Target, a DUF302 domain-containing protein from Aureimonas: MQRILRTTLVAFAILGSMAAARAADGLNVRDATGSVEEAVSRLTAAIKDAGAKVVAVVDHAENARSVGKELPDTTLVIFGNPKLGTSLIEENSLVALDLPQKMLVWRDGETTKVGYLEPEVMATRYGIAPEAGPVSTMTAAMDRLANAAASPR

Starting binder, an 88-residue minibinder: NEIIEALKEEIEELSDAIDYLDKAAWAVDDELIDLGDMEDKDEESAERRQRTMATLHRIAAILQTAIRALYAELFEVHEELAAEEAAQ

Predicted complex (target, then binder):
Amino acid sequence: MQRILRTTLVAFAILGSMAAARAADGLNVRDATGSVEEAVSRLTAAIKDAGAKVVAVVDHAENARSVGKELPDTTLVIFGNPKLGTSLIEENSLVALDLPQKMLVWRDGETTKVGYLEPEVMATRYGIAPEAGPVSTMTAAMDRLANAAASPR
Amino acid sequence: NEIIEALKEEIEELSDAIDYLDKAAWAVDDELIDLGDMEDKDEESAERRQRTMATLHRIAAILQTAIRALYAELFEVHEELAAEEAAQ
Repeated sequence: MQRILRTTLVAFAILGSMAAARAADGLNVRDATGSVEEAVSRLTAAIKDAGAKVVAVVDHAENARSVGKELPDTTLVIFGNPKLGTSLIEENSLVALDLPQKMLVWRDGETTKVGYLEPEVMATRYGIAPEAGPVSTMTAAMDRLANAAASPR
Repeated sequence: NEIIEALKEEIEELSDAIDYLDKAAWAVDDELIDLGDMEDKDEESAERRQRTMATLHRIAAILQTAIRALYAELFEVHEELAAEEAAQ
């Protein structure tokens, strides 16, 4: 009974905090356990398990070093499912400017962060209903991938 | 230590459960995409397709809720493991 009550209170507080942070600017950001490299590895594995493909990995910290600058670890993972992406592009070709999907993993002080643009906000930019089936599917998919990146399994 | 080993076993069980539910959620998503792309022969087929899609959207929402709950518990068990390891 004590354990159930504590778990409920913690889960409620965590869920409330995550929802409030997400609503402000359409950017979903959450803390991730471990290093940027570890979170990227978990994300990459989850993308492959989902049947999607990693299209590119952009190492911004390495790029910064190539021009003589220092940046904490900052890695962008670009990935996609052509079935889902094509469905959105058929609605408005311009949405292809924001596809394939992407997720950023970066070091912020002592914390690793995972972030992405909510698909509902992306869809609204291109006149696609945020509650449309493909948008709802993508929203759920991004949440699952971000959880996989953030949590050791 | 028995406590640490028990917590690690619980993490493996929760992780397995998440994996099964994730696979189900991806399968539901894939079917929703396929149904959304389908062209209907007649009005009856269109109505049946729409009913099926509505059902699958509800199932996807249920799966999402369950997966989030499992991640919340997984987080709690990881916190307990960290505390036990620090006490070593």

The site takes in the target's helical stretch from G133 to A150, the tail ending at R153, a patch around K83, and parts of the N-terminal region. The binder meets it with two helices. All structures and changes in binding described here are computational predictions, not experimental observations.

## Y71A

Q: What happens when Y71, in the binder's second helix, becomes alanine?

A: Y71A is expected to help. The tyrosine lies against target N147 and S151 and hydrogen-bonds to R153, while alanine keeps only N147. Elsewhere, binder I67, L74 and F75 gain contact with target R144, S151 and D31, respectively, although binder Q64 loses a backbone hydrogen bond to target A140. Removing the ring may let the helix settle more closely. This candidate becomes the current lead.

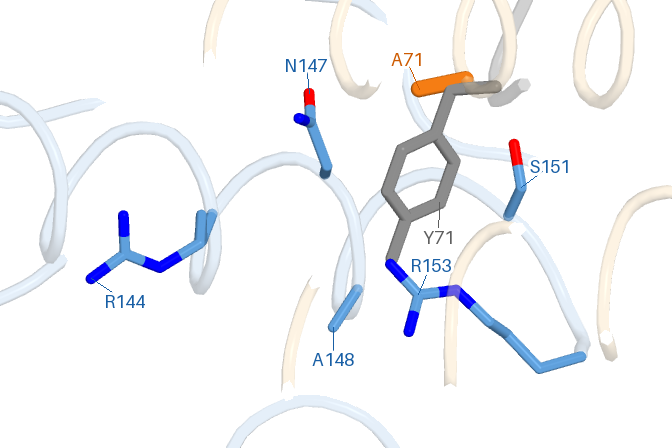
Y71A with target R144, N147, A148, S151 and R153, showing the old side chain in gray, the new one in orange and target residues in blue. Here and below, any dashes link polar atoms that lie close in one sampled model; the text counts only contacts that most of the models share.

## H57S

Q: How does the binder respond to serine in place of H57, earlier in that helix?

A: H57S is predicted to be neutral. The histidine rests against target G133, and the shorter serine has no lasting partner. Contacts from binder I67 to target R144 and binder E76 to target V10 also lapse, apparently at little cost. The current lead stays.

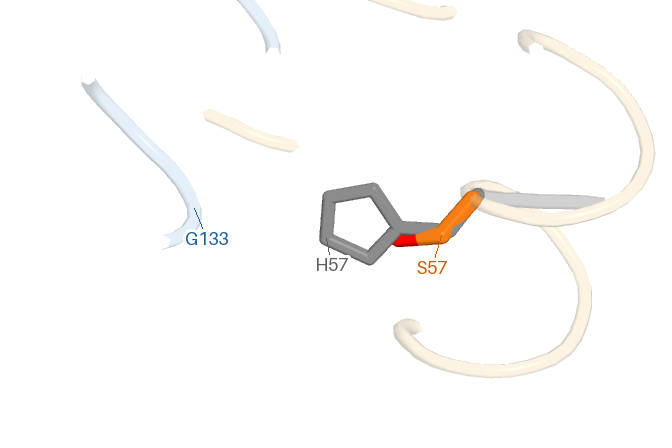
H57S beside target G133.

## E76L

Q: What does leucine do at binder E76, late in the second helix?

A: Predicted affinity holds about steady with E76L. The glutamate touches target V10, whereas leucine touches A13. Trading one nonpolar neighbor for another seems to offer no net gain, and the substitution is not kept.

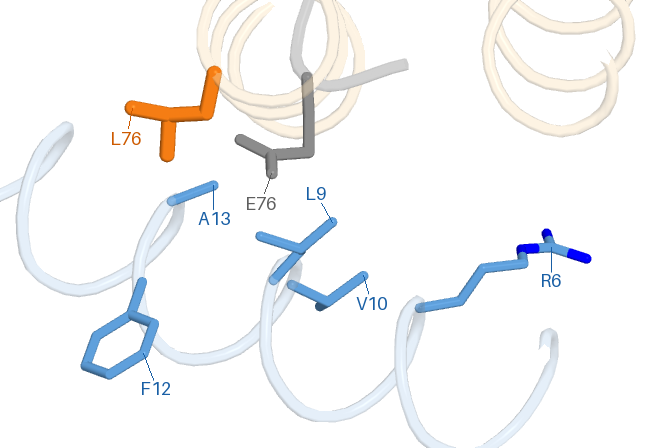
E76L with target R6, L9, V10, F12 and A13.

## D22L

Q: What follows from replacing D22, in the binder's first helix, with leucine?

A: With D22L, predicted affinity falls sharply. The aspartate forms a salt bridge with target R153, which an uncharged leucine cannot do. The candidate cannot be placed reliably on the target, so its contacts are unknown, but the lost charge pair is a likely cause. The current lead keeps D22.

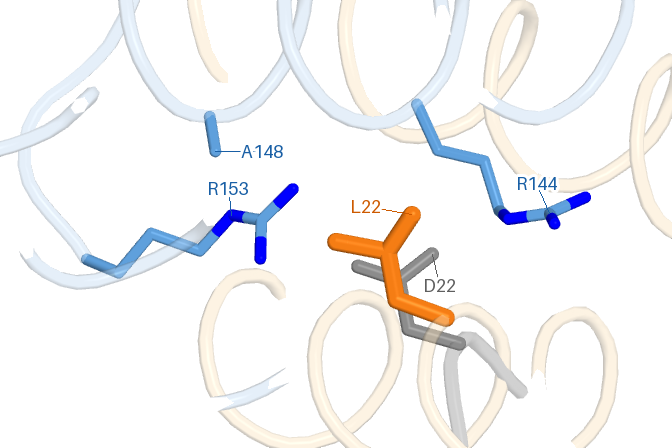
D22L laid onto the earlier design's pose, with target R144, A148 and R153.

## E80Q

Q: What if binder E80, toward the end of the second helix, becomes glutamine?

A: E80Q leaves predicted affinity essentially unchanged. In the current lead, the glutamate forms a salt bridge with target R6, while neutral glutamine finds no regular partner. This peripheral pair probably contributes little, perhaps because water competes for both charges. The substitution is not adopted.

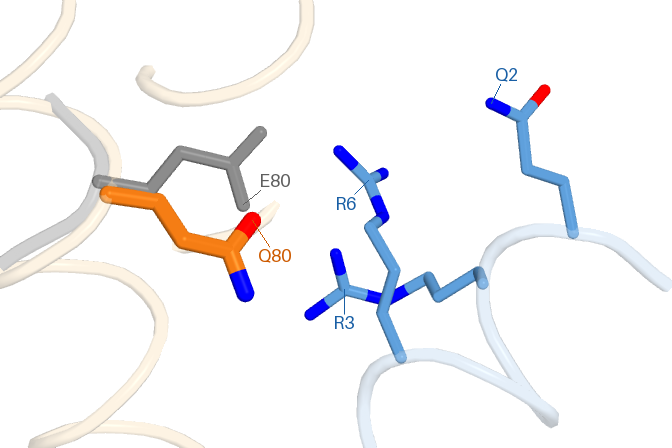
E80Q with target Q2, R3 and R6.

## E73A

Q: What is the effect of trimming E73, in the binder's second helix, to alanine?

A: E73A is expected neither to help nor to hurt. The glutamate only grazes target T7 and V10, and alanine makes no persistent contact, so there seems to be little to lose. The current lead is unchanged.

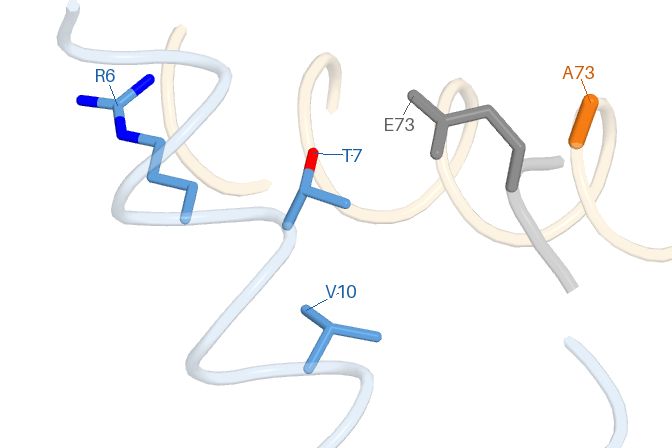
E73A with target R6, T7 and V10.

## W26Q

Q: How does glutamine compare with W26 in the binder's first helix?

A: W26Q is predicted to be strongly deleterious. The tryptophan nestles against target A50, A141, R144 and L145. Glutamine retains A50 and hydrogen-bonds to R144, but the binder shifts position and its E76 leaves target V10. A hydrogen bond appears to be poor compensation for a broad ring covering this largely nonpolar patch. W26 stays.

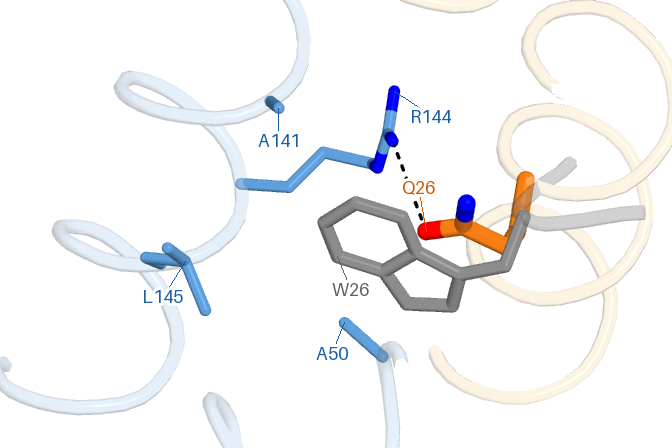
W26Q with target A50, A141, R144 and L145.

## R68E

Q: What comes of reversing the charge at R68, in the binder's second helix?

A: R68E is expected to hurt considerably. The arginine forms a salt bridge with target D143, and glutamate puts a negative charge beside that same aspartate. Turning attraction into repulsion plausibly explains the result, and the candidate is set aside.

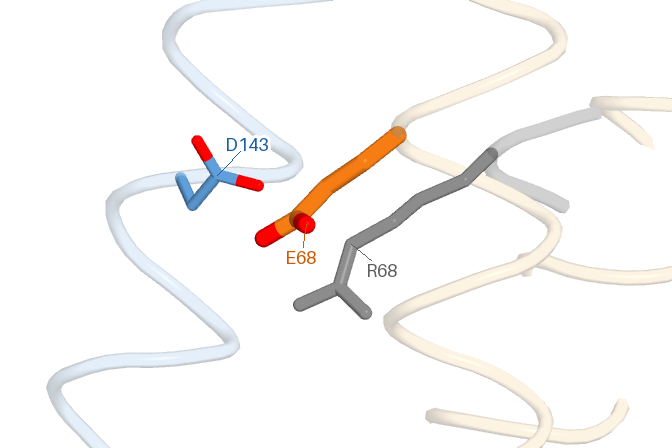
R68E beside target D143.

## A72L

Q: What does a leucine at A72, in the binder's second helix, change?

A: Predicted affinity rises with A72L. Neither residue holds a steady contact with the target in this comparison, and binder E76 loses its contact with target V10, so the contacts do not explain the gain. The candidate becomes the current lead, carrying Y71A and A72L.

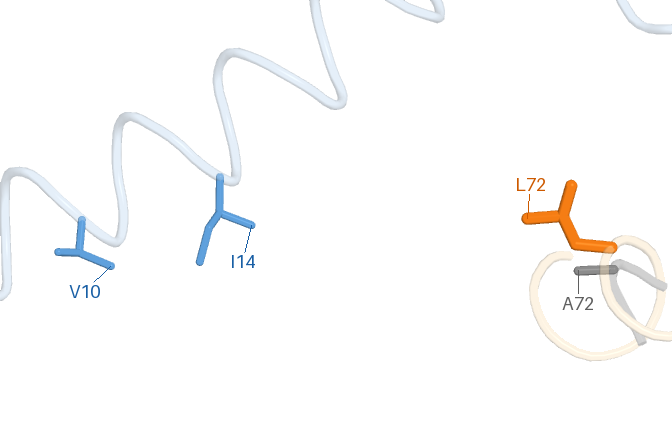
A72L with target V10 and I14.

## A60R

Q: What happens when A60, in the binder's second helix, becomes arginine?

A: A60R is predicted to be beneficial. Alanine has no consistent partner, whereas arginine hydrogen-bonds to target S136 and T137 and lies along T137 and A140. Binder Q64 gains a hydrogen bond and close contact with target R144, and binder E10 gains a salt bridge with target R3, while binder H57 leaves target G133. Arginine's length and polar tip seem to bring unused hydroxyl groups within reach. A60R joins the current lead.

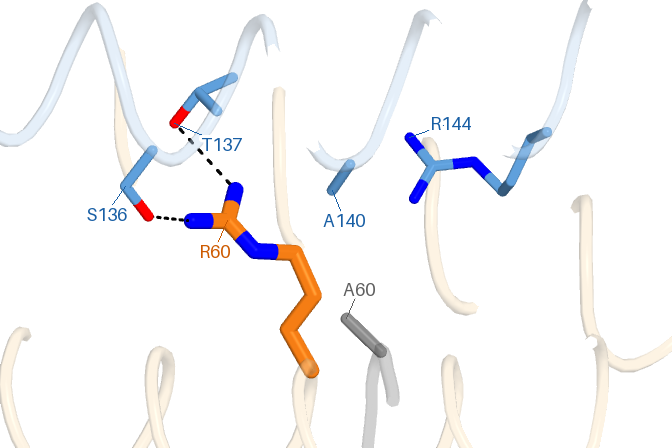
A60R with target S136, T137, A140 and R144.

## Q64H

Q: How does histidine fare at binder Q64, one turn further along?

A: Q64H lowers predicted affinity. The glutamine rests against target A140 and R144 and hydrogen-bonds to D143 and R144, while histidine engages only D143. Binder R68 also comes near the like-charged target R30, binder E10 loses its salt bridge to target R3, and binder L72 loses contacts it has in the current lead with target L15 and M18. The rigid ring may be unable to bridge neighbors as flexible glutamine does. Q64 is retained.

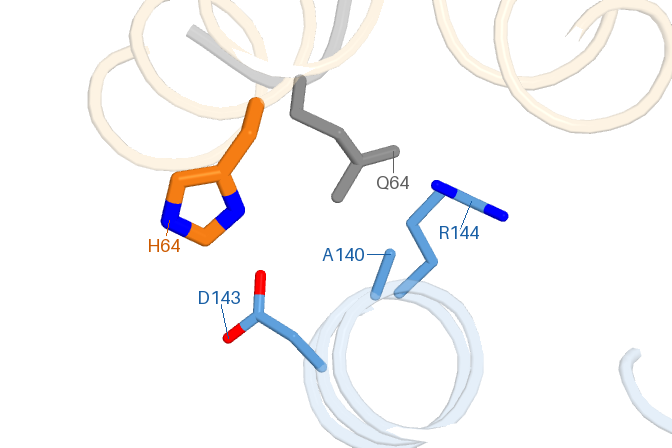
Q64H with target A140, D143 and R144.

## D29H

Q: What about histidine at D29, in the binder's first helix?

A: Predicted affinity drops steeply with D29H. The aspartate sits against target T137 and forms a salt bridge with R144. With histidine, no dependable binding arrangement emerges. Loss of the negative charge, added bulk, or both could be responsible, and the current lead stands.

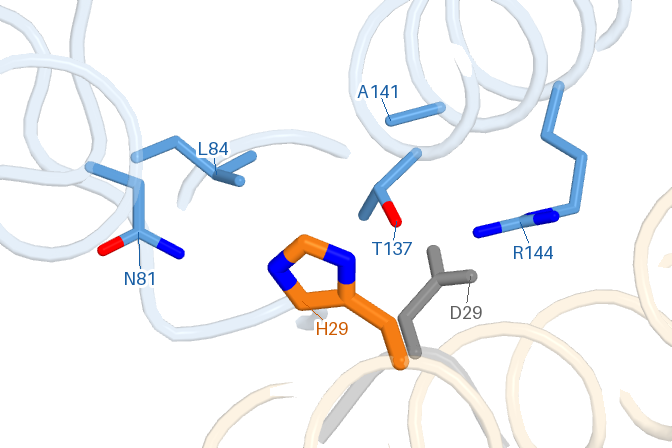
D29H laid onto the earlier design's pose, with target N81, L84, T137, A141 and R144.

## S15R

Q: What results when S15, in the binder's first helix, becomes arginine?

A: S15R is expected to hurt badly. The serine touches target R153, and arginine keeps that contact while adding a hydrogen bond to its backbone. However, binder E10 loses its salt bridge to target R3, binder E73 leaves target T7, and binder H78 loses its backbone hydrogen bond to target P152. A large positive side chain beside R153 may unsettle the surrounding interface. The substitution is dropped.

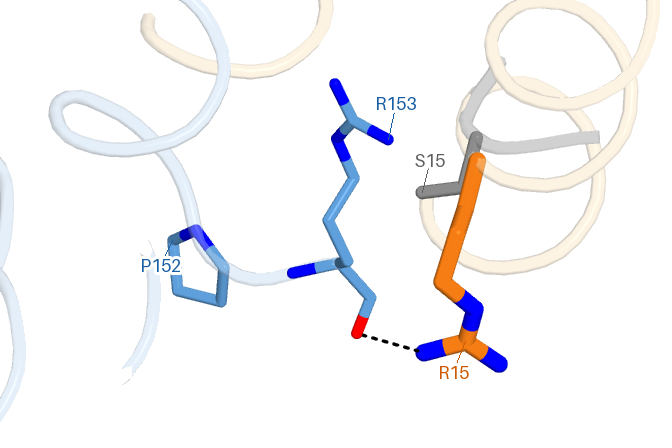
S15R with target P152 and R153.

## D29F

Q: What does phenylalanine do at binder D29?

A: For D29F, the prediction is strongly deleterious. The aspartate's contact with target T137 and salt bridge to R144 give way to a complex too uncertain to interpret. Both histidine and phenylalanine replace a small acid with a ring, so these candidates cannot separate the effects of charge and size. D29 remains.

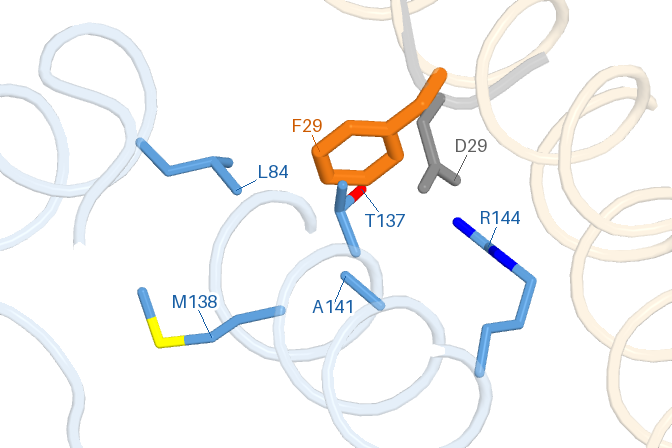
D29F laid onto the earlier design's pose, with target L84, T137, M138, A141 and R144.

## A6N

Q: What if A6, near the start of the binder's first helix, becomes asparagine?

A: A6N makes no appreciable difference to predicted affinity. The alanine just brushes target R3, and asparagine forms no stable contact, consistent with a position on the fringe of the site. The current lead is kept.

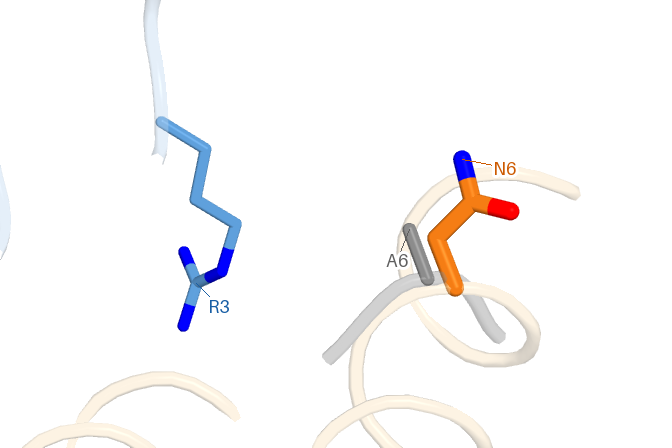
A6N beside target R3.

## L74M

Q: How does methionine compare with L74 in the binder's second helix?

A: L74M brings a large fall in predicted affinity. Leucine rests against target S151, whereas methionine contacts R153 instead. Binder I67 gains contact with target R144, but binder L72 and E76 lose target M18 and I14, respectively. Both side chains are nonpolar, so leucine's compact, branched shape may be what matters. The candidate is not carried forward.

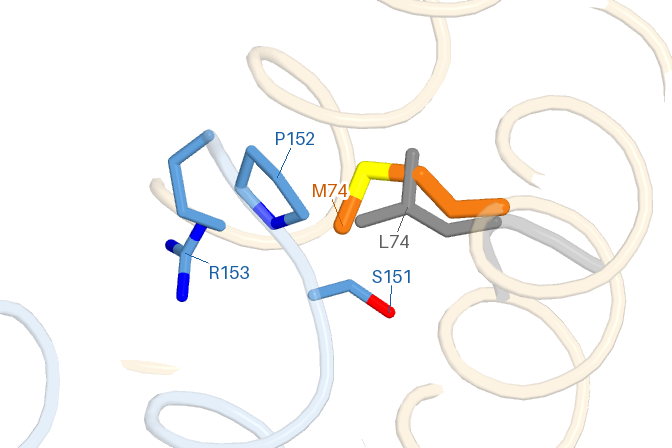
L74M with target S151, P152 and R153.

## F75K

Q: What is the effect of lysine at the neighboring binder position, F75?

A: F75K is predicted to be highly deleterious. The phenylalanine lies against target D31 and A32, while lysine finds no lasting partner, even with acidic D31 nearby. Binder A71, L72 and L74 lose target N147, L15 and S151, respectively, although binder I67 gains target R144. The ring probably helps seat this whole stretch of helix. The current lead keeps F75.

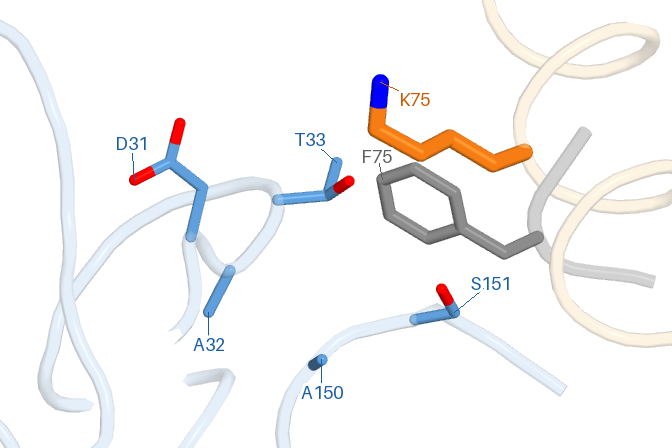
F75K with target D31, A32, T33, A150 and S151.

## The resulting design

The best design combines A60R, Y71A and A72L. Its predicted affinity is far higher than that of the starting binder, and its interface is modelled with confidence.

Final sequence: NEIIEALKEEIEELSDAIDYLDKAAWAVDDELIDLGDMEDKDEESAERRQRTMATLHRIRAILQTAIRALALELFEVHEELAAEEAAQ

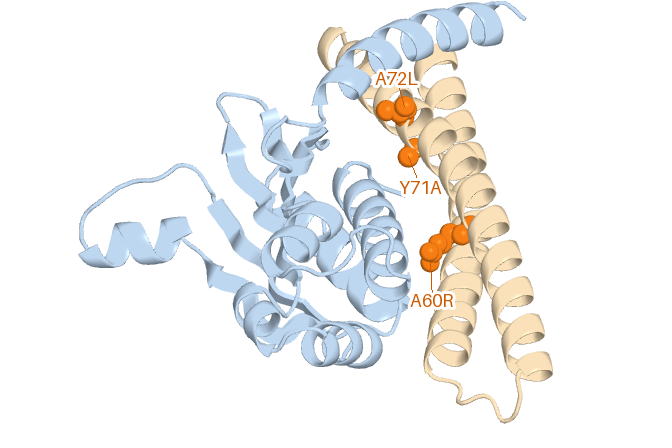
The whole final complex, with the target in pale blue, the binder in pale orange and the side chains that differ from the start as orange spheres.

## What this target wants

On the binder's first helix, the predictions favor a large aromatic at W26, covering target A50, A141, R144 and L145. They also favor the flanking acids, D22 for target R153 and D29 for target R144, and a small residue at binder position 15.

On the second helix, they favor long polar side chains: binder R60 for target S136 and T137, binder Q64 for target D143 and R144, and a positive binder R68 for target D143. Further along, nonpolar shape appears to matter. Binder position 71 does better with alanine than tyrosine beside target N147, and binder L72 meets target I14, L15 and M18 in the final model. Binder L74 suits target S151, and the ring of binder F75 suits target D31 and A32.

Binder positions 6, 57, 73, 76 and 80 tolerate the substitutions tried, with no predicted gain. The predictions argue against removing the charge pairs at binder 22, 29 and 68, placing arginine at 15 or histidine at 64, replacing the rings at 26 and 75 with polar side chains, and exchanging the branched leucine at 74 for methionine.